Editing a nanobody against a bacterial NADPH-dependent oxidoreductase

Target, NADPH-dependent oxidoreductase: MITIIAGTNRPDANSRKVAHSLLRFYENAGKQAQILDLADLPQEIFLPESYGEKPAGFQPFADSVLASSGLHVVTPEYNGGFPGILKYFIDMLPFPESFEDRPVAFTGVAAGMFGALRPVEQLQQIFAYRNAHIYPSRVFIMKVNDVLNDAGELDDAEIAGRLKEQSEGFAAFVAQLNKK

Starting nanobody, numbered sequentially along the chain: QVQLQESGGGTVQPGGSLKLSCSAAPESISNIATMGWFRQAPGQEREFVAGILWLVGTTYYADSVKGRFTISRDNAMNAVYLQMNSVKAEDTAVYYCAAARVVSIRLREGDAYYWGQGTQVTVSS

In silico complex, binder last:
């Protein structure tokens, strides 16, 4: 099971729409995938006491990460970085077992010209610190509003081709690492 | 495409029990993250009842059914069940099985990708 993390809680986010496109690419490649939506996180994770005792409502999200054979993080760029909710989610996950030896791929999504390059590089550093297996092929979706149709589907053959290639390559990377 | 088939609806007395079943076609199950039950009483909006995360088995309930209803799964049969105990008149509704591809502790109607046809549950003396 590959878990696609939609890396924001913003309503109608383009990163969620891209996560649904990735889900279809994994399905078409014959791979099991699911979406983890940060909009559904319990708001109690923001309380100071949650560092010592995590909310019960967080456990299903942590369990889904722990049960995943690989993670595919989709992030927008907010103020030159990834969204604060994504960092909070990362900080609440059990360590090291959520990260250590876990394959992870990254896709950036932005309205601007850099496709969330900065957030992706920041996240690569965070996951590498925790000994995740970083899949090197990244996709940066620039001017995302120009490549999504009204149904939230990719309407650009080049971007769709890059995501298809990334998802297939990541699935093979995950499978290769599990053969040990 | 997931195709969901509900069964087990019927008439039950207040305080009684009923078990609903929902099965999915085998080719469909690989793409399901959450399965659950919604219900709609006449003149009401459809409301969440119970959900289960398919991979990890974690269950969730609406406050109105906690302690009375139990959701369970059978991965071998590609099925989910709703055991309804201590039923009340307000439990009278059409019950719908739903499946989603989103991990959620609150299965939202808008996240439900597939729906069954519905099965009637009537609680009457």
């Amino acid at each position: 099971m590959i878990t696609i993390i939609a890396g924001t809680n913003r309503p109608d986010a383009n990163s969620r729409k891209v996560a649904h496109s990735l889900l279809r690419f994994y399905e078409n490649a014959g791979k099991q995938a699911q979406i983890l939506d940060l909009a559904d996180l319990p708001q109690e994770i923001f309380l100071p006491e949650s560092y010592g005792e995590k909310p019960a409502g967080f456990q299903p999200f942590a369990d889904s990460v722990l049960a995943s054979s690989g993670l595919h993080v989709v992030t927008p760029e907010y103020n030159g970085g990834f969204p604060g909710i994504l960092k909070y989610f990362i900080d609440m996950l059990p360590f090291p077992e959520s990260f250590e030896d876990r394959p992870v791929a990254f896709t950036g999504v932005a309205a601007g010209m850099f496709g969330a390059l900065r957030p992706v590089e920041q996240l690569q550093q965070i996951f590498a610190y925790r000994n995740a297996h970083i899949y090197p092929s990244r996709v940066f979706i620039m001017k995302v509003n120009d490549v999504l149709n009204d149904a939230g589907e990719l309407d650009d053959a080049e971007i769709a081709g890059r995501l298809k290639e990334q998802s297939e390559g990541f699935a093979a990377f995950v499978a290769q690492l599990n053969k040990k | 495409q997931v195709q969901l088939q509900e069964s087990g609806g019927g008439t039950v007395q207040p305080g009684g029990s009923l078990k609903l079943s929902c099965s999915a076609a085998p080719e469909s199950i690989s793409n399901i993250a959450t399965m659950g039950w919604f219900r709609q009483a006449p003149g009401q909006e459809r409301e969440f009842v119970a959900g289960i995360l398919w991979l990890v088995g974690t269950t969730y309930y609406a406050d109105s059914v906690k302690g009375r209803f139990t959701i369970s799964r059978d991965n071998a049969m590609n099925a989910v069940y709703l055991q309804m105990n201590s039923v009340k008149a307000e439990d009278t509704a059409v019950y719908y099985c739903a499946a989603a591809r989103v991990v959620s502790i609150r299965l939202r109607e808008g996240d439900a990708y597939y729906w069954g046809q519905g099965t009637q549950v009537t609680v009457s003396s």

Every structure and binding outcome here is a prediction from a modeled interface, not a measurement.

1. The first mutant changes the nanobody's V to T at position 56 in CDR2, plus R to V at 101, V to R at 103 and I to G at 105 in CDR3. The starting sequence, our working design, has no reliable placement on the target, so the old contacts are unknown. The edits are predicted to impair binding. The mutant cannot be placed reliably either, leaving the cause open.

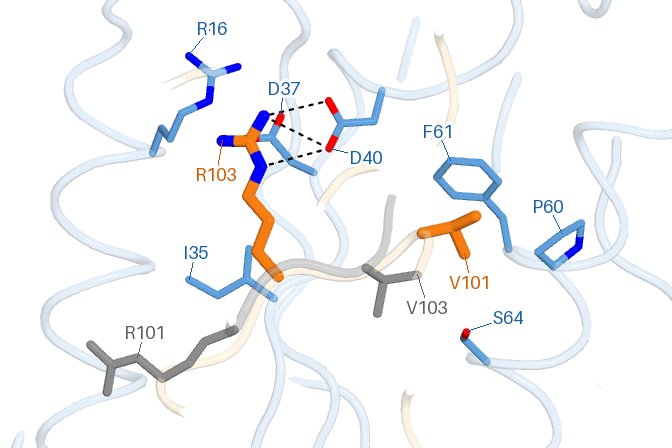
V to R at 103 and R to V at 101 near target I35, D40 and F61, with old side chains gray, new ones orange and target residues blue. Here and below, any dashes link polar atoms that lie close in one sampled model; a bond that most other predictions lack is treated as absent in the text.

2. This mutant has L to I at position 55 in CDR2, with V to E at 103, I to G at 105 and R to N at 108 in CDR3. It is expected to be a weaker binder. CDR3 becomes less hydrophobic and more negative, but without a trustworthy pose neither shift can be blamed.

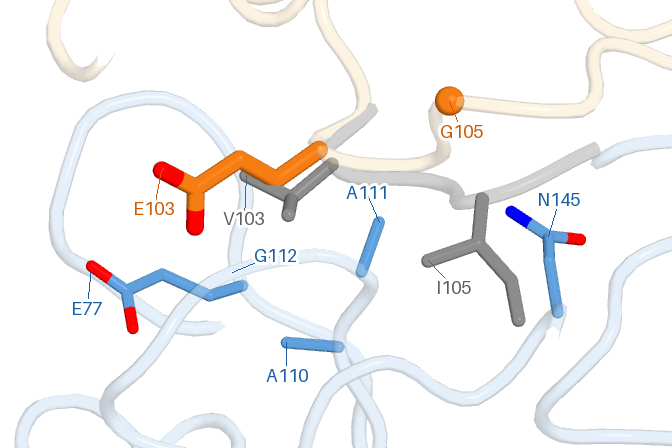
V to E at 103 and I to G at 105 near target E77, A111 and N145, with the old binder overlaid on the new pose.

3. T to S at position 34 in CDR1 accompanies I to G at 105, R to N at 108 and D to T at 111. The result is a predicted loss. Glycine might loosen CDR3, though the placement remains uncertain and no edit is isolated.

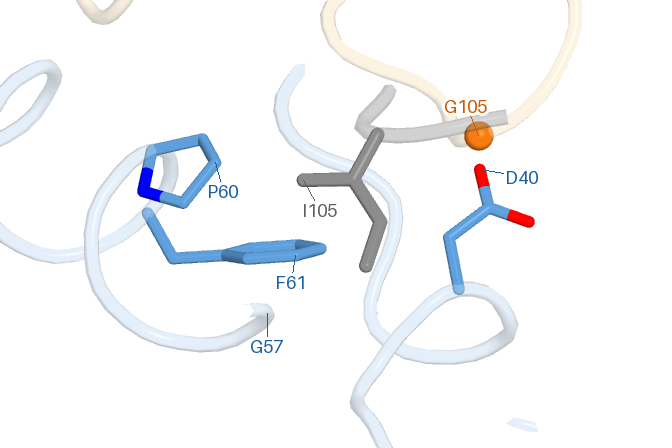
I to G at 105 near target D40, G57, P60 and F61.

4. CDR2 takes T to L at position 58 and Y to R at 60, while CDR3 takes S to E at 104. Together they are predicted to be deleterious. There are no dependable contacts to explain why.

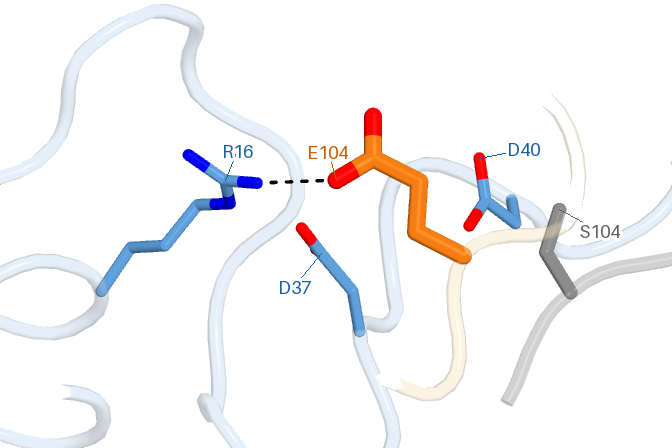
S to E at 104 near target R16, D37 and D40.

5. A single edit, I to V at position 105, shortens a CDR3 side chain by one carbon. It is predicted to be about neutral and is not kept. The pose stays unresolved, and the similar outcome plausibly reflects the similar branched side chains.

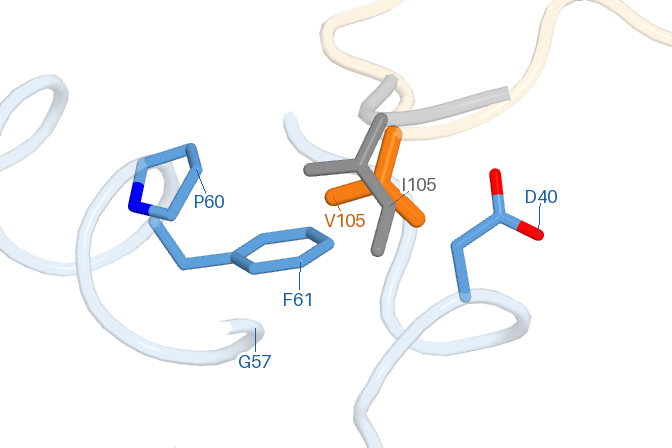
I to V at 105 near target D40, G57, P60 and F61.

6. N to D at position 31 turns a CDR1 amide into an acid. This is predicted to impair binding. The shape hardly changes, so the negative charge or the lost hydrogen-bond donor may be responsible, though no reliable pose confirms it.

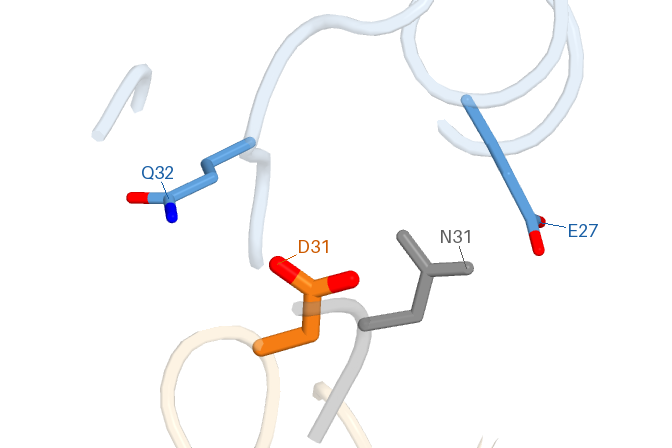
N to D at 31 near target E27 and Q32.

7. Next come Y to H at position 60, V to K at 103 and R to Y at 108. A weaker binder is expected, again with no clear placement to interpret. The starting sequence remains the working design.

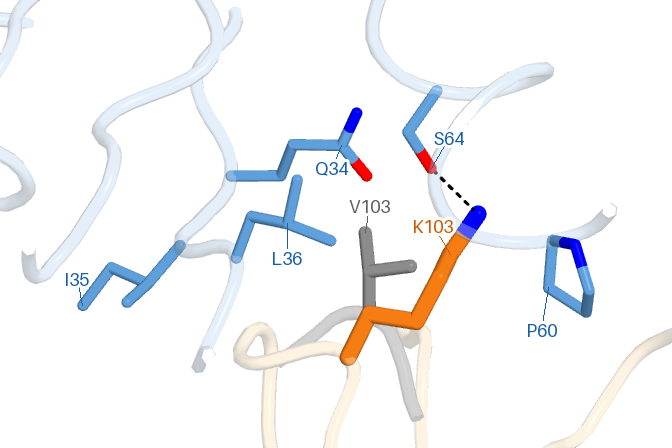
V to K at 103 near target Q34, I35, L36, P60 and S64.

8. I to Y at position 105 puts an aromatic ring in CDR3. It is predicted to improve binding, and this mutant becomes the working design. The nanobody now has a well-defined pose, with Y105 against target D40, L41, P42, G57, P60 and F61. A broad ring probably covers these prolines and the phenylalanine better than isoleucine or valine can.

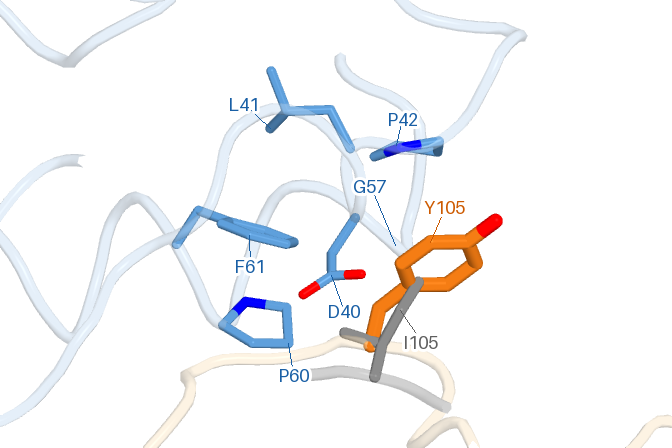
I to Y at 105 near target D40, L41, P42, G57, P60 and F61.

9. This mutant combines V to L at position 103, S to W at 104 and R to Y at 108. Binder V103 nestles among target Q34, L36, P60, F61 and S64, and hydrogen-bonds backbone to backbone with I35. Binder S104 grazes target D40, P60 and F61, while R108 forms a salt bridge with target D40 near the like-charged R16. The predicted loss is large, and the defined pose disappears. Bulkier side chains may crowd the site, and tyrosine cannot keep the salt bridge, but these effects cannot be separated.

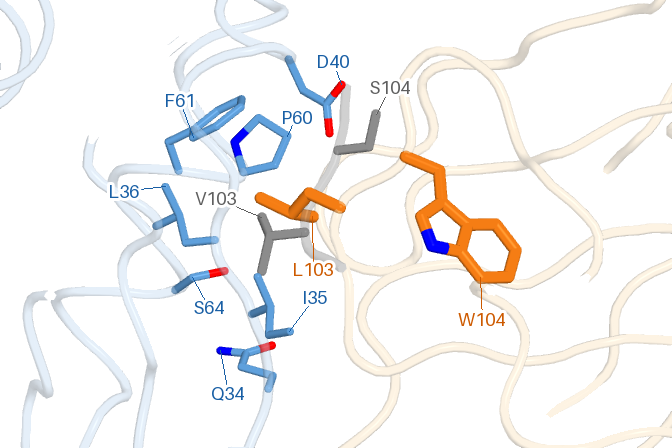
V to L at 103 and S to W at 104 near target L36, D40, P60 and F61.

10. N to F at position 31 replaces a residue that rests on target L23 and hydrogen-bonds to the backbone of target A33. The mutant is expected to be a much weaker binder and no longer docks reliably. Phenylalanine's side chain cannot make that hydrogen bond, which may matter in this background.

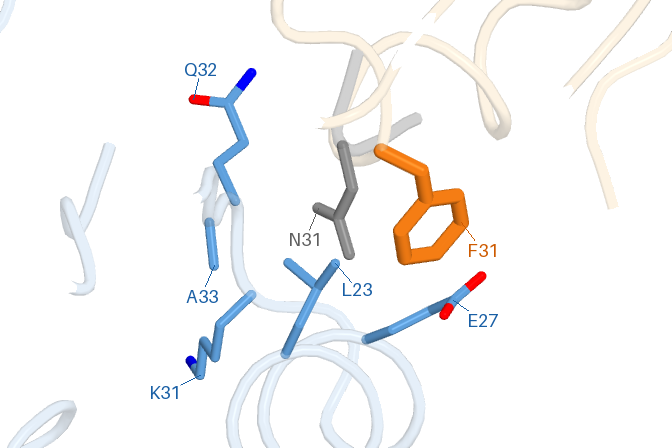
N to F at 31 near target L23, E27, K31, Q32 and A33.

11. N to F at position 31 returns, with S to R at 30, L to I at 107 and A to V at 112. Of the old residues, only N31 touches the target consistently, at L23 and A33. The set is predicted to be beneficial, and all four edits enter the working design. Binder F31 lies against target E27, K31 and Q32, R30 brushes target Q32, and I107 and V112 make no lasting contact. The effect of F31 apparently depends on its companions, but the contacts do not explain how.

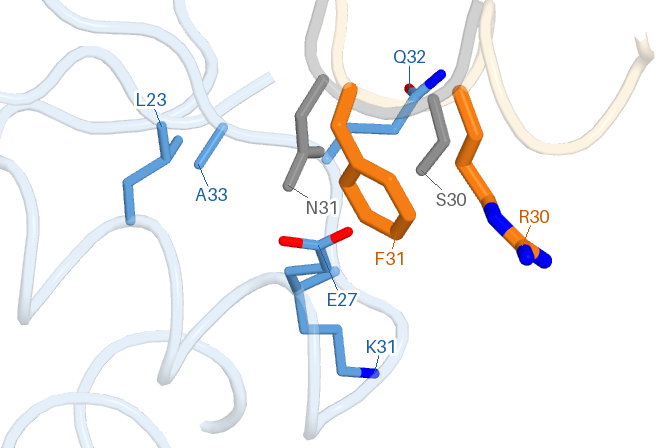
N to F at 31 and S to R at 30 near target L23, E27, K31 and Q32.

12. The edits are I to L at position 29, L to A at 53 and V to T at 102, one in each CDR. Binder I29 has no consistent contact, L53 leans on target P60, and V102 on target I35. A large predicted gain makes this the working design. T102 keeps the contact with target I35, adds D37 and hydrogen-bonds to D40, while A53 only skims P60 and L29 stays uninvolved. Elsewhere, binder R30 gains a hydrogen bond to target N28, and F31 trades target Q32 for L23 and R24. Binder A33 and R101 lose their packing against target Q34 and L23, respectively. Threonine plausibly suits this acidic edge by offering a hydroxyl in a valine-like shape, but the credit belongs to the whole set.

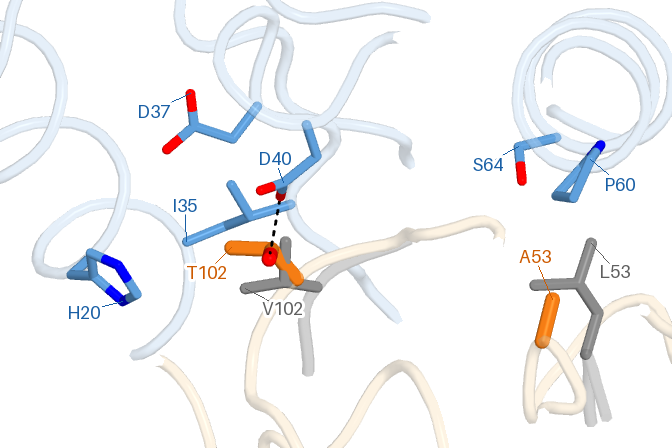
V to T at 102 and L to A at 53 near target I35, D37, D40 and P60.

13. This mutant has F to N at position 31, T to S at 58, Y to G at 105 and R to N at 108. On the target, the old F31 touches L23, R24 and E27, T58 touches Q59, P60 and D63, Y105 covers the proline patch, and R108 engages D40 and the A39 backbone. The edits are predicted to impair binding severely, although a pose survives. S58 keeps threonine's contacts, and N31 hydrogen-bonds to target E27 and A33. However, G105 scarcely reaches its patch, N108 has only a hydrogen bond to target D40, and R30 loses target N28. Losing the tyrosine ring and the salt bridge probably contributes.

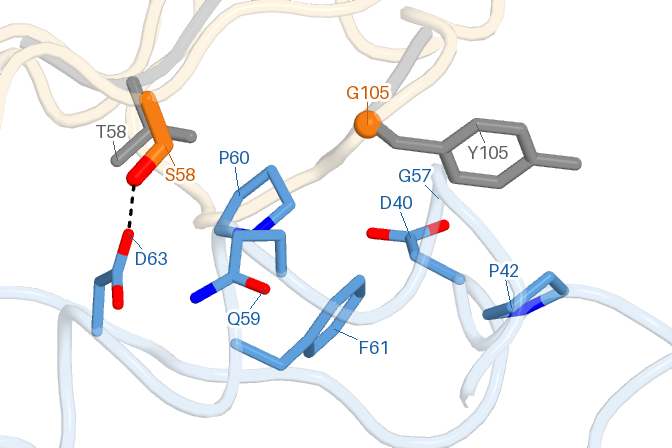
Y to G at 105 and T to S at 58 near target P42, G57, P60, F61 and D63.

14. CDR3 receives T to I at position 102, V to E at 103, S to G at 104 and R to N at 108. Binder T102 and R108 both engage target D40, V103 sits against target L36 and F61, and S104 makes only glancing contact. The combination is predicted to be strongly deleterious, leaving no credible pose. A likely reason is that it removes the hydroxyl and positive charge facing D40 while putting an acid into a largely hydrophobic spot.

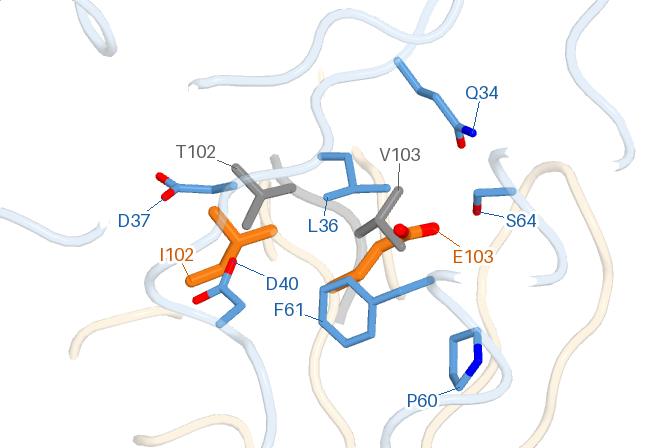
V to E at 103 and T to I at 102 near target L36, D37, D40 and F61, with the mutant overlaid on the earlier pose.

15. V to T at position 103 swaps a methyl for a hydroxyl amid target Q34, L36, P60, F61 and S64. This alone brings a large predicted loss, and the placement becomes uncertain. Since the size barely changes, the likely cost is burying a polar group without a good partner. Compare position 102, where the same swap finds target D40 to accept a hydrogen bond.

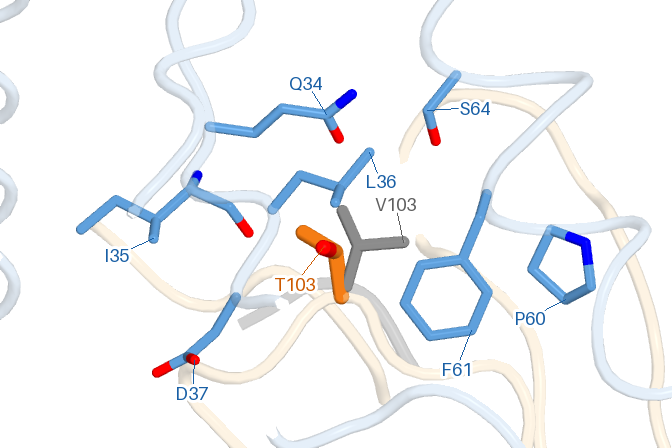
V to T at 103 near target L36, P60, F61 and S64, with the mutant overlaid on the earlier pose.

16. F to W at position 31, Y to V at 105 and R to Y at 108 alter the residues facing the target's L23 helix, proline patch and D40, respectively. A far weaker binder is expected, with no dependable pose. Tryptophan may be too large, valine covers less surface and tyrosine lacks arginine's charge, so any of them could contribute.

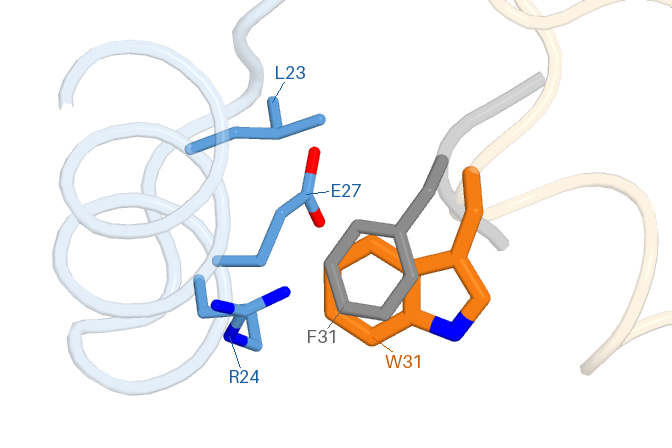
F to W at 31 near target L23, R24 and E27, with the mutant overlaid on the earlier pose.

The best design is mutant 12, which carries the edits of mutants 8 and 11 along with its own. It has a confidently modeled interface and is expected to be a much stronger binder than the start.

Its sequence: QVQLQESGGGTVQPGGSLKLSCSAAPESLRFIATMGWFRQAPGQEREFVAGIAWLVGTTYYADSVKGRFTISRDNAMNAVYLQMNSVKAEDTAVYYCAAARTVSYRIREGDVYYWGQGTQVTVSS

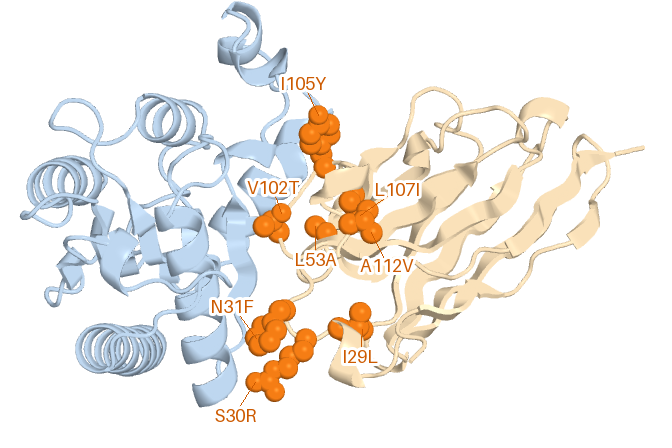
The whole final complex, with the target pale blue, the binder pale orange and side chains that differ from the start as orange spheres.

The predictions favor a binder whose CDR3 pairs its backbone with target I35 and covers the neighboring hydrophobic surface. Single edits give the clearest support for a compact, nonpolar valine at 103, against target L36, P60 and F61, and a tyrosine ring at 105, over target P42, G57, P60 and F61. Combined edits suggest a hydroxyl at 102 and a positive charge at 108 to meet target D40.

Around that core, binder R30, F31 and R101 engage the target helix from H20 to N28. In CDR2, L55 meets target M1, Q32 and Q34, while V56, T58 and Y60 line the target helix from A56 to D63. The predictions argue against polar or charged residues at 103 and against combinations that shrink 105 or give up R108. They favor F31 only with its accompanying edits, so avoid introducing it alone.